Designing a nanobody against a corn snake S100-A1-like protein

The target is an S100-A1-like protein from the corn snake, Pantherophis guttatus. The binding site is largely helical, with adjoining loops, and mixes hydrophobic side chains with charged and polar ones.

Target sequence: MPRQLERAMEIIINVFHQYSSKGGDKDKLSKKELKELLQKELGLETQKYPEGVDKIMRDLDQNGDGQVSFQEFVNLAVTVLITRNPSFSEET

The binder is a 116-residue nanobody whose three variable loops, CDR1 to CDR3, rest on a framework.

Starting sequence: QVQLQESGGGLVQAGGSLRLSCVASGRTEGLDIQVWFRQAPGKERKFVAAIIFGLLSYAESVKGRFTISRDNAKNTVHLQMNSLKPEDTAVYYCHSKRGFILPGYWGKGTQVTVSS

Residues are numbered sequentially along each chain, without an antibody numbering scheme. All structures and effects on binding described here are computed, not measured in a laboratory. Every mutation is in the binder, and each variant is built on and compared with the current lead, initially the starting design.

1. The first variant has leucine in place of Phe53 and valine in place of Ser57. In CDR2, Phe53 lies against target Ile56 and Leu76, while Ser57 hydrogen-bonds to target Arg84. The pair is predicted to be strongly deleterious. Leucine reaches only Ile56, valine contacts target Leu44 and Arg84 but cannot replace the hydrogen bond, and binder Asp32 loses its salt bridge to target Lys55. Either mutation could be responsible.

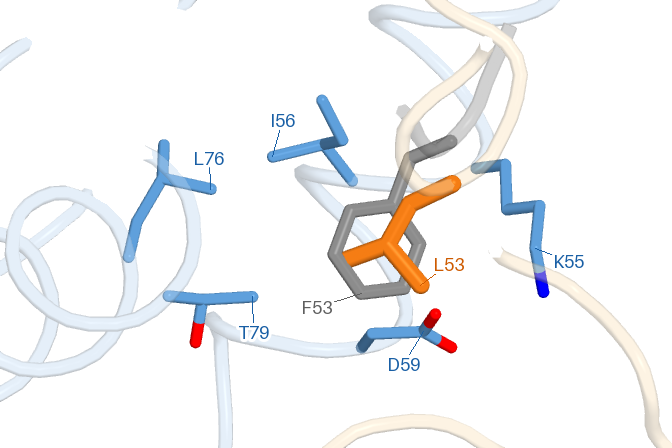
Leucine (orange) in place of Phe53 (gray), with target residues (blue) including Ile56 and Leu76. Only one of the repeated predictions is pictured each time, with dashes for its possible hydrogen bonds; some don't hold up in repeat predictions, and the text doesn't count them.

2. Tyrosine goes in place of Val35, a CDR1 residue that just grazes target Thr83. By the score, this variant is far inferior. No reliable binding arrangement emerges, possibly because the position has no room for an aromatic ring.

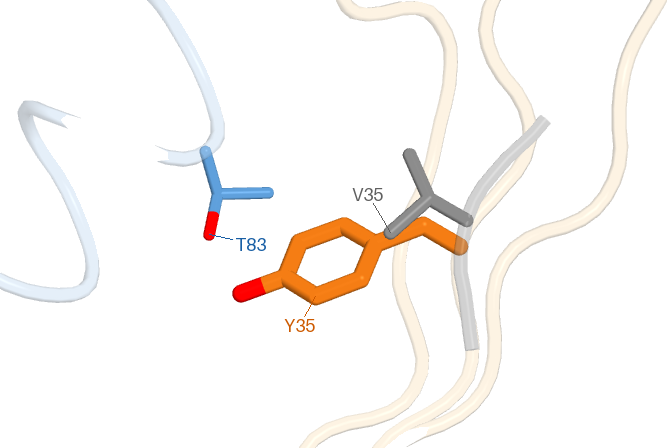
Tyrosine in place of Val35, with target Thr83.

3. This variant has valine in place of Ile33 and serine in place of Leu55. Ile33, in CDR1, brushes target Thr79 and Thr83; Leu55, in CDR2, rests on target Leu44, Thr46 and Ile56. The combination is predicted to be neutral. Serine keeps only Leu44, but binder Val33 and Val35 settle against target Thr83, perhaps compensating.

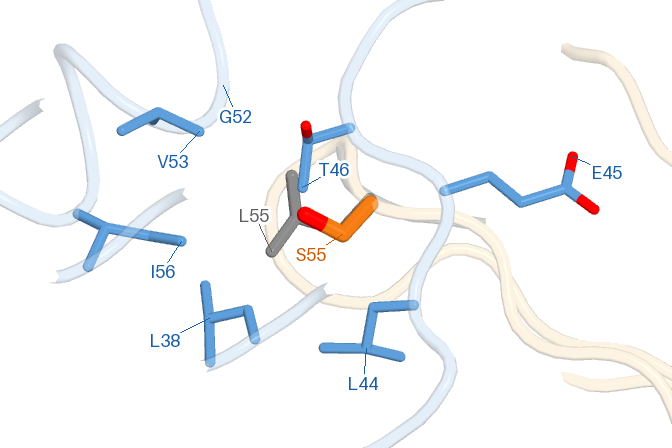
Serine in place of Leu55, with target Leu44, Thr46 and Ile56.

4. Proline is put in place of Leu56, which touches target Lys48 and Tyr49 and forms a backbone-to-backbone hydrogen bond with target Glu45. The mutation is predicted to be harmless, though it brings no gain. Proline gives up Lys48 but lies against Glu45 and Tyr49. The backbone bond survives, which may explain the tolerance.

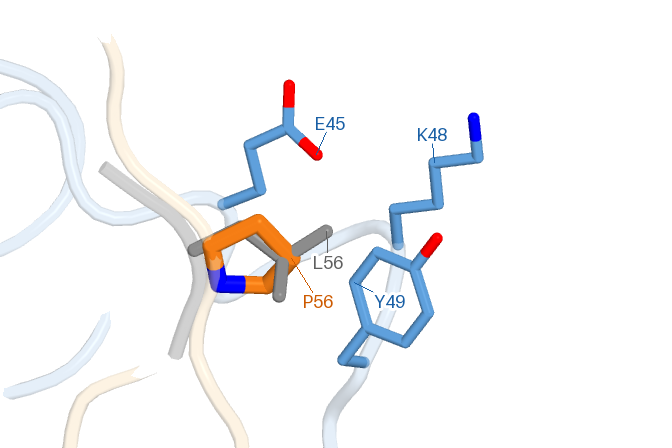
Proline in place of Leu56, with target Glu45, Lys48 and Tyr49.

5. Next come tyrosine in place of Phe53, which contacts target Ile56 and Leu76, and phenylalanine in place of Leu56, which contacts the target's Glu45, Lys48 and Tyr49. Together they are predicted to be harmful. Tyrosine loses Leu76, and phenylalanine loses Lys48 while keeping the backbone bond. A hydroxyl may suit the hydrophobic patch poorly, but the two effects cannot be separated.

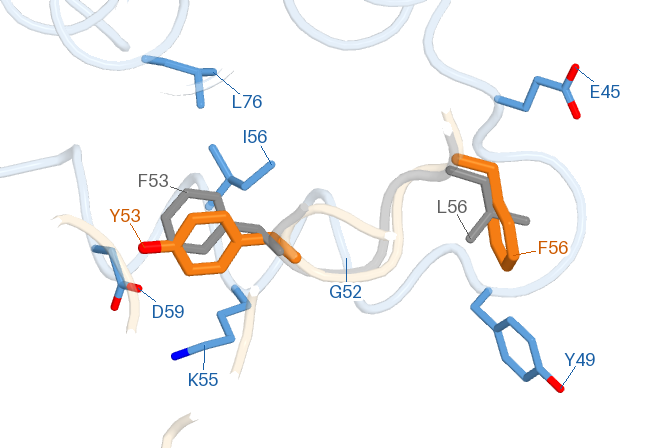
Tyrosine in place of Phe53 and phenylalanine in place of Leu56, with target Glu45, Tyr49, Ile56 and Leu76.

6. Arginine goes in place of Lys97, a CDR3 residue in only slight contact with target Ile82 and Thr83. This mutation is predicted to be beneficial, and the variant becomes the current lead. Arg97 hydrogen-bonds to Thr83. Arginine keeps the positive charge but has greater reach and more hydrogen-bond donors, which probably accounts for the gain.

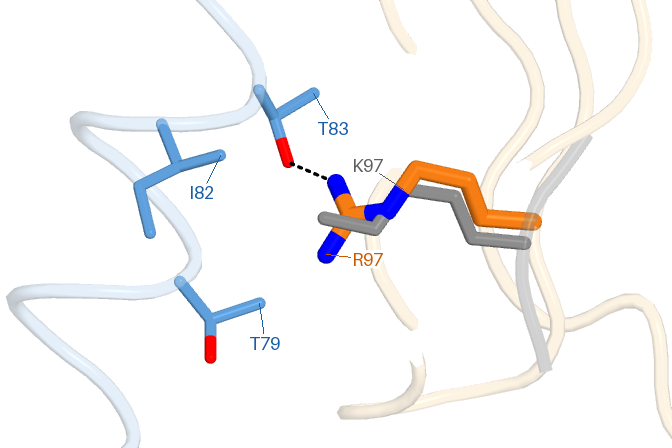
Arginine in place of Lys97, with target Thr79, Ile82 and Thr83.

7. Valine in place of Ile33, near target Thr79 and Thr83, is now paired with tyrosine in place of Leu56, which lies against target Glu45, Lys48 and Tyr49. The prediction is strongly deleterious. Valine meets Thr83. Tyrosine keeps the backbone bond but packs only against Tyr49, and binder Arg70 loses its hydrogen bond to that residue. Since Val33 was tolerated in variant 3, the bulky tyrosine is the likelier cause, though it is not tested alone.

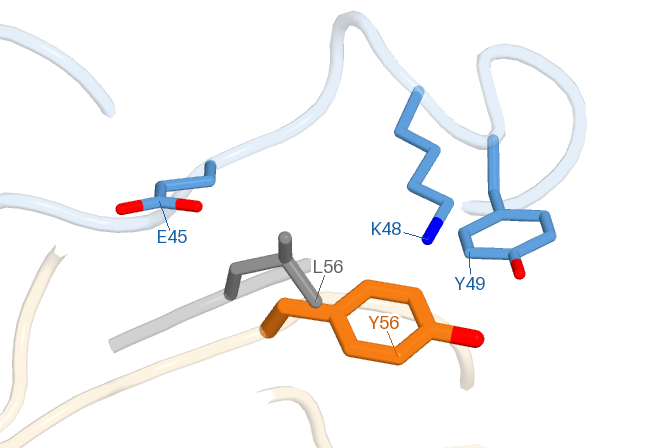
Tyrosine in place of Leu56, with target Glu45, Lys48 and Tyr49.

8. This variant carries tryptophan in place of Phe100, the CDR3 residue resting on target Leu60, Asn75 and Thr79. The effect is predicted to be neutral. The larger ring retains Asn75 and Thr79 but loses Leu60, while binder Asp32 no longer sits near the like charge of target Asp59. These changes may offset each other.

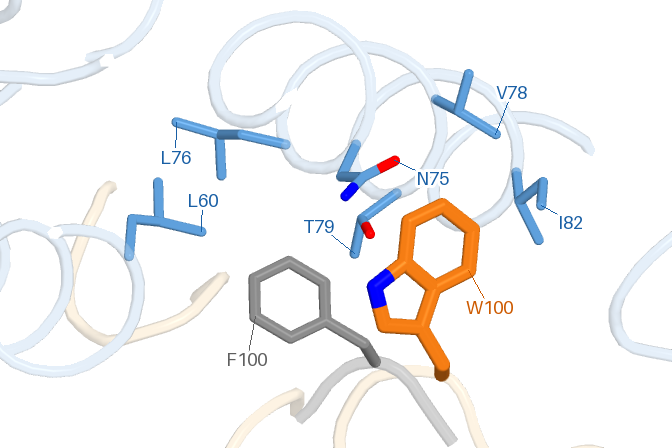
Tryptophan in place of Phe100, with target Leu60, Asn75 and Thr79.

9. Leucine in place of Phe53 returns, with alanine in place of Gly104. Phe53 covers target Ile56 and Leu76, whereas Gly104, in CDR3, scarcely meets target Glu91. The variant is inferior by the score. Leucine again misses Leu76, alanine only grazes target Thr92, and binder Phe100 loses target Asn75. Leucine may be too small here, although alanine could share the blame.

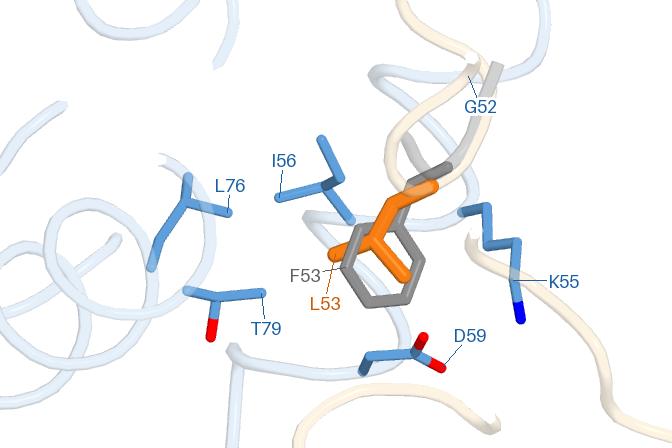
Leucine in place of Phe53, with target Ile56, Leu76 and Thr79.

10. Two CDR3 mutations are combined: tyrosine in place of Arg98, which has no persistent target contact, and tryptophan in place of Phe100, which touches target Leu60, Asn75 and Thr79. The pair is predicted to be helpful, and both pass into the current lead. Trp100 keeps those contacts, adds target Leu76 and Asp59, and hydrogen-bonds to Asp59, as a phenyl ring cannot. Binder Arg70 gains packing against target Tyr49 and a salt bridge to target Glu51. Tryptophan alone was neutral, so Tyr98, itself without steady contact, may help by reshaping the loop.

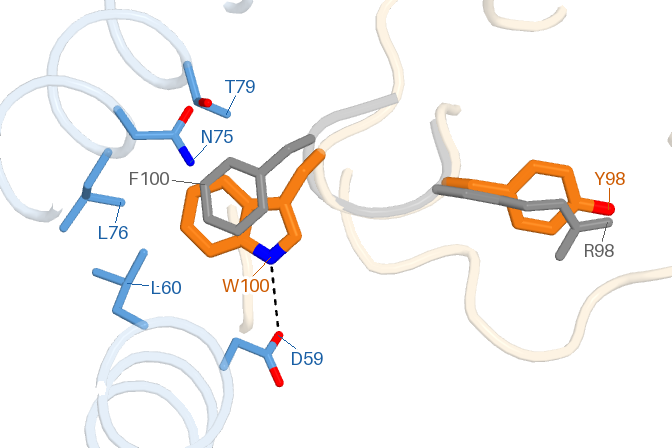
Tyrosine in place of Arg98 and tryptophan in place of Phe100, with target Asp59, Leu60, Asn75, Leu76 and Thr79.

11. Glycine goes in place of Phe53, now lying on target Lys55 and Ile56, and arginine in place of Pro103, which skims target Thr92. The result is predicted to be deleterious. Arg103 forms a salt bridge with target Glu90, but glycine hardly touches the ring's former partners, and binder Arg70 lets go of target Tyr49. The lost packing plausibly outweighs the new charge pair.

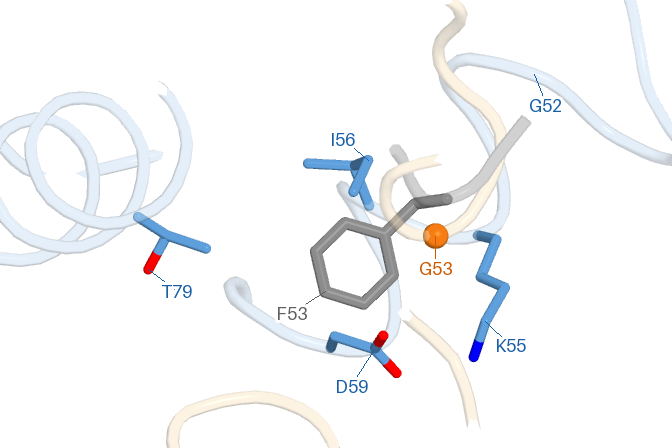
Glycine in place of Phe53, with target Lys55 and Ile56.

12. This variant has tryptophan in place of Tyr58, a CDR2 neighbor of target Glu45, and glycine in place of Leu102, which contacts target Ile82 from CDR3. By the score it is level with the current lead. Tryptophan stays against Glu45, while glycine loses Ile82. New contacts, from binder Leu55 to target Leu38 and binder Trp100 to target Ile56, may make up the difference.

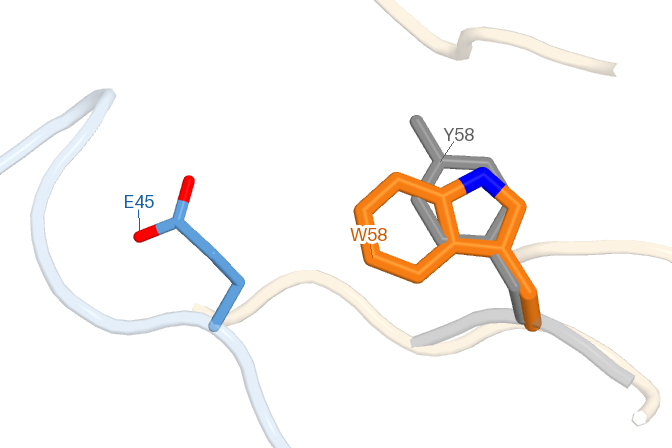
Tryptophan in place of Tyr58, with target Glu45.

13. Phenylalanine is introduced both in place of Tyr58, beside target Glu45, and in place of Gly104, which has a backbone hydrogen bond with target Thr92. This is predicted to be harmful. Phe58 keeps Glu45, while Phe104 trades the hydrogen bond for packing against target Ser89 and Glu90. Binder Arg70 loses its salt bridge. The bulk at 104 may shift the binder, though the missing hydroxyl at 58 could also matter.

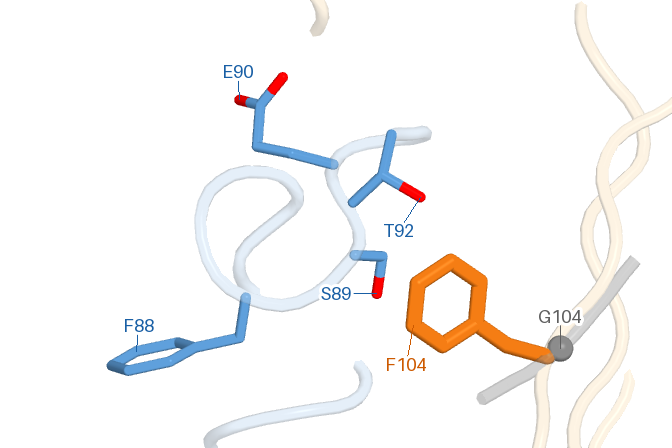
Phenylalanine in place of Gly104, with target Ser89, Glu90 and Thr92.

14. Lysine in place of Arg97 and phenylalanine in place of Trp100 restore two starting residues, at positions that hydrogen-bond to target Thr83 and Asp59 respectively. The variant is inferior by the score. Both bonds disappear, along with the binder's Arg70 salt bridge, and Phe100 covers less surface. Tyr98 apparently cannot sustain the gains alone.

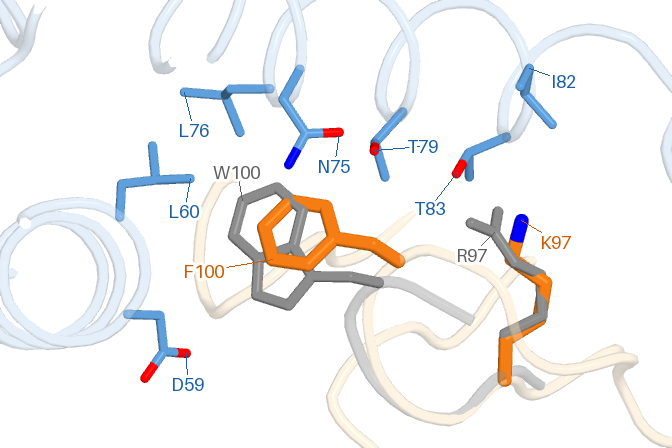
Lysine in place of Arg97 and phenylalanine in place of Trp100, with target Asp59, Leu60, Thr79 and Thr83.

15. Leucine goes in place of Gln34, a CDR1 residue with no lasting target contact. The mutation is predicted to be deleterious. Leucine makes no steady contact either, yet binder Arg70 loses its packing on target Tyr49 and its salt bridge to target Glu51. The effect seems indirect, and the contacts do not reveal its cause.

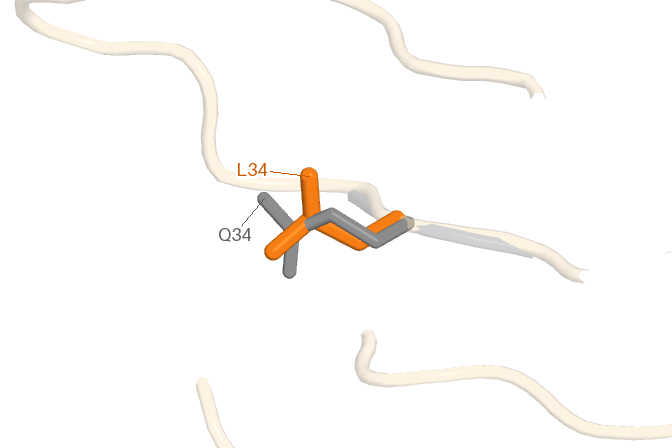
Leucine in place of Gln34, with no target residue near enough to be drawn.

16. Alanine in place of Ser57 accompanies phenylalanine in place of Trp100; the existing residues hydrogen-bond to target Arg84 and Asp59 respectively. The pair is predicted to be very harmful. Neither replacement can make its predecessor's bond, and the binder's Arg70 salt bridge goes too. Both variants lacking Ser57 fare very poorly, suggesting that its hydroxyl matters, although neither isolates it.

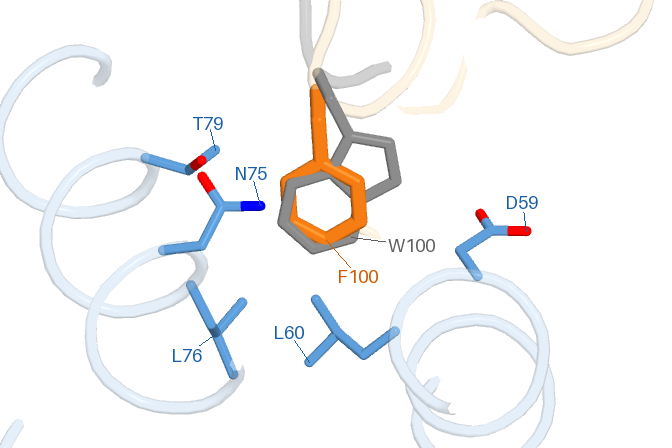
Phenylalanine in place of Trp100, with target Asp59, Leu60, Leu76 and Thr79.

17. Aspartate is put in place of Glu29, which lies in CDR1 without a stable target contact. The prediction is neutral. The shorter side chain keeps its charge and likewise stays clear of the target, so little change is to be expected.

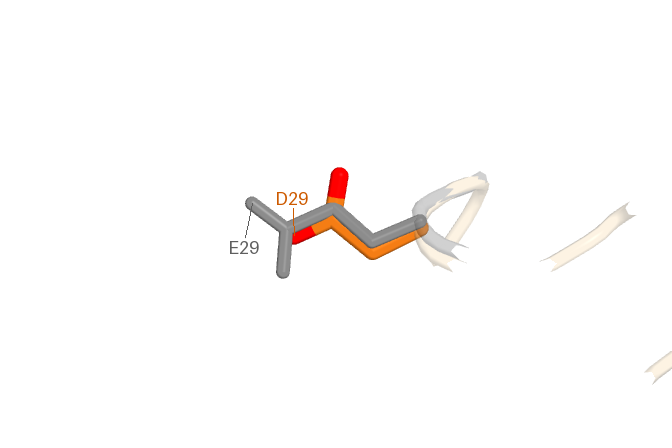
Aspartate in place of Glu29, with no target residue near enough to be drawn.

18. Serine goes in place of Gly104, whose backbone hydrogen-bonds to target Thr92. This is predicted to be harmless, but no improvement. Serine loses the bond and only brushes target Ser89, suggesting that the bond contributes little.

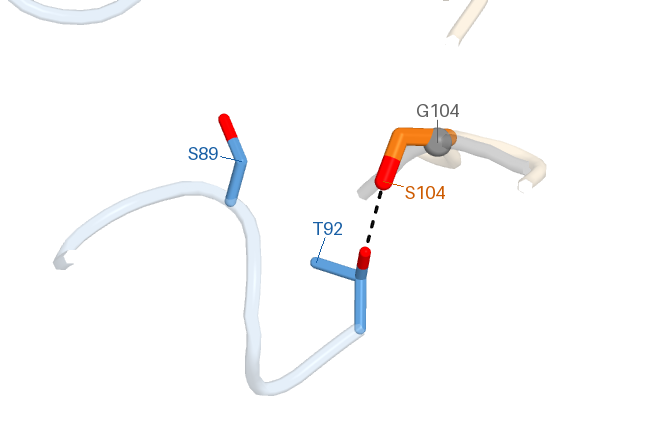
Serine in place of Gly104, with target Ser89 and Thr92.

The best design is variant 10, with arginine in place of Lys97, tyrosine in place of Arg98 and tryptophan in place of Phe100. It is far superior to the start by the score, and its interface is predicted with confidence.

Final sequence: QVQLQESGGGLVQAGGSLRLSCVASGRTEGLDIQVWFRQAPGKERKFVAAIIFGLLSYAESVKGRFTISRDNAKNTVHLQMNSLKPEDTAVYYCHSRYGWILPGYWGKGTQVTVSS

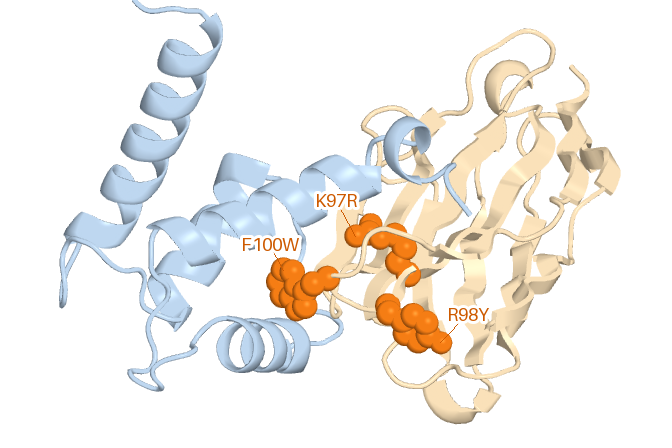
The final complex, with the target pale blue, the binder pale orange and the side chains that differ from the start as orange spheres.

Against this target, the predictions favor a CDR3 that combines packing with hydrogen bonds: arginine at binder position 97 reaching target Thr83, and tryptophan at 100, supported by tyrosine at 98, spanning target Asp59, Leu60, Asn75, Leu76 and Thr79. In CDR2 they favor phenylalanine at 53 against target Ile56, a compact residue at 56 that preserves the backbone bond to target Glu45, and serine at 57 for target Arg84, though the evidence for 53 and 57 comes from paired mutations. The binder's salt bridges, Asp32 to target Lys55 and Arg70 to target Glu51, appear worth preserving, since their loss accompanies poorer predictions.

The predictions are more forgiving at binder positions 29, 55 and 102, and accept serine at 104. They disfavor tyrosine at 35 and leucine at 34 and, less certainly, smaller residues or tyrosine at 53 and aromatic rings at 56 or 104.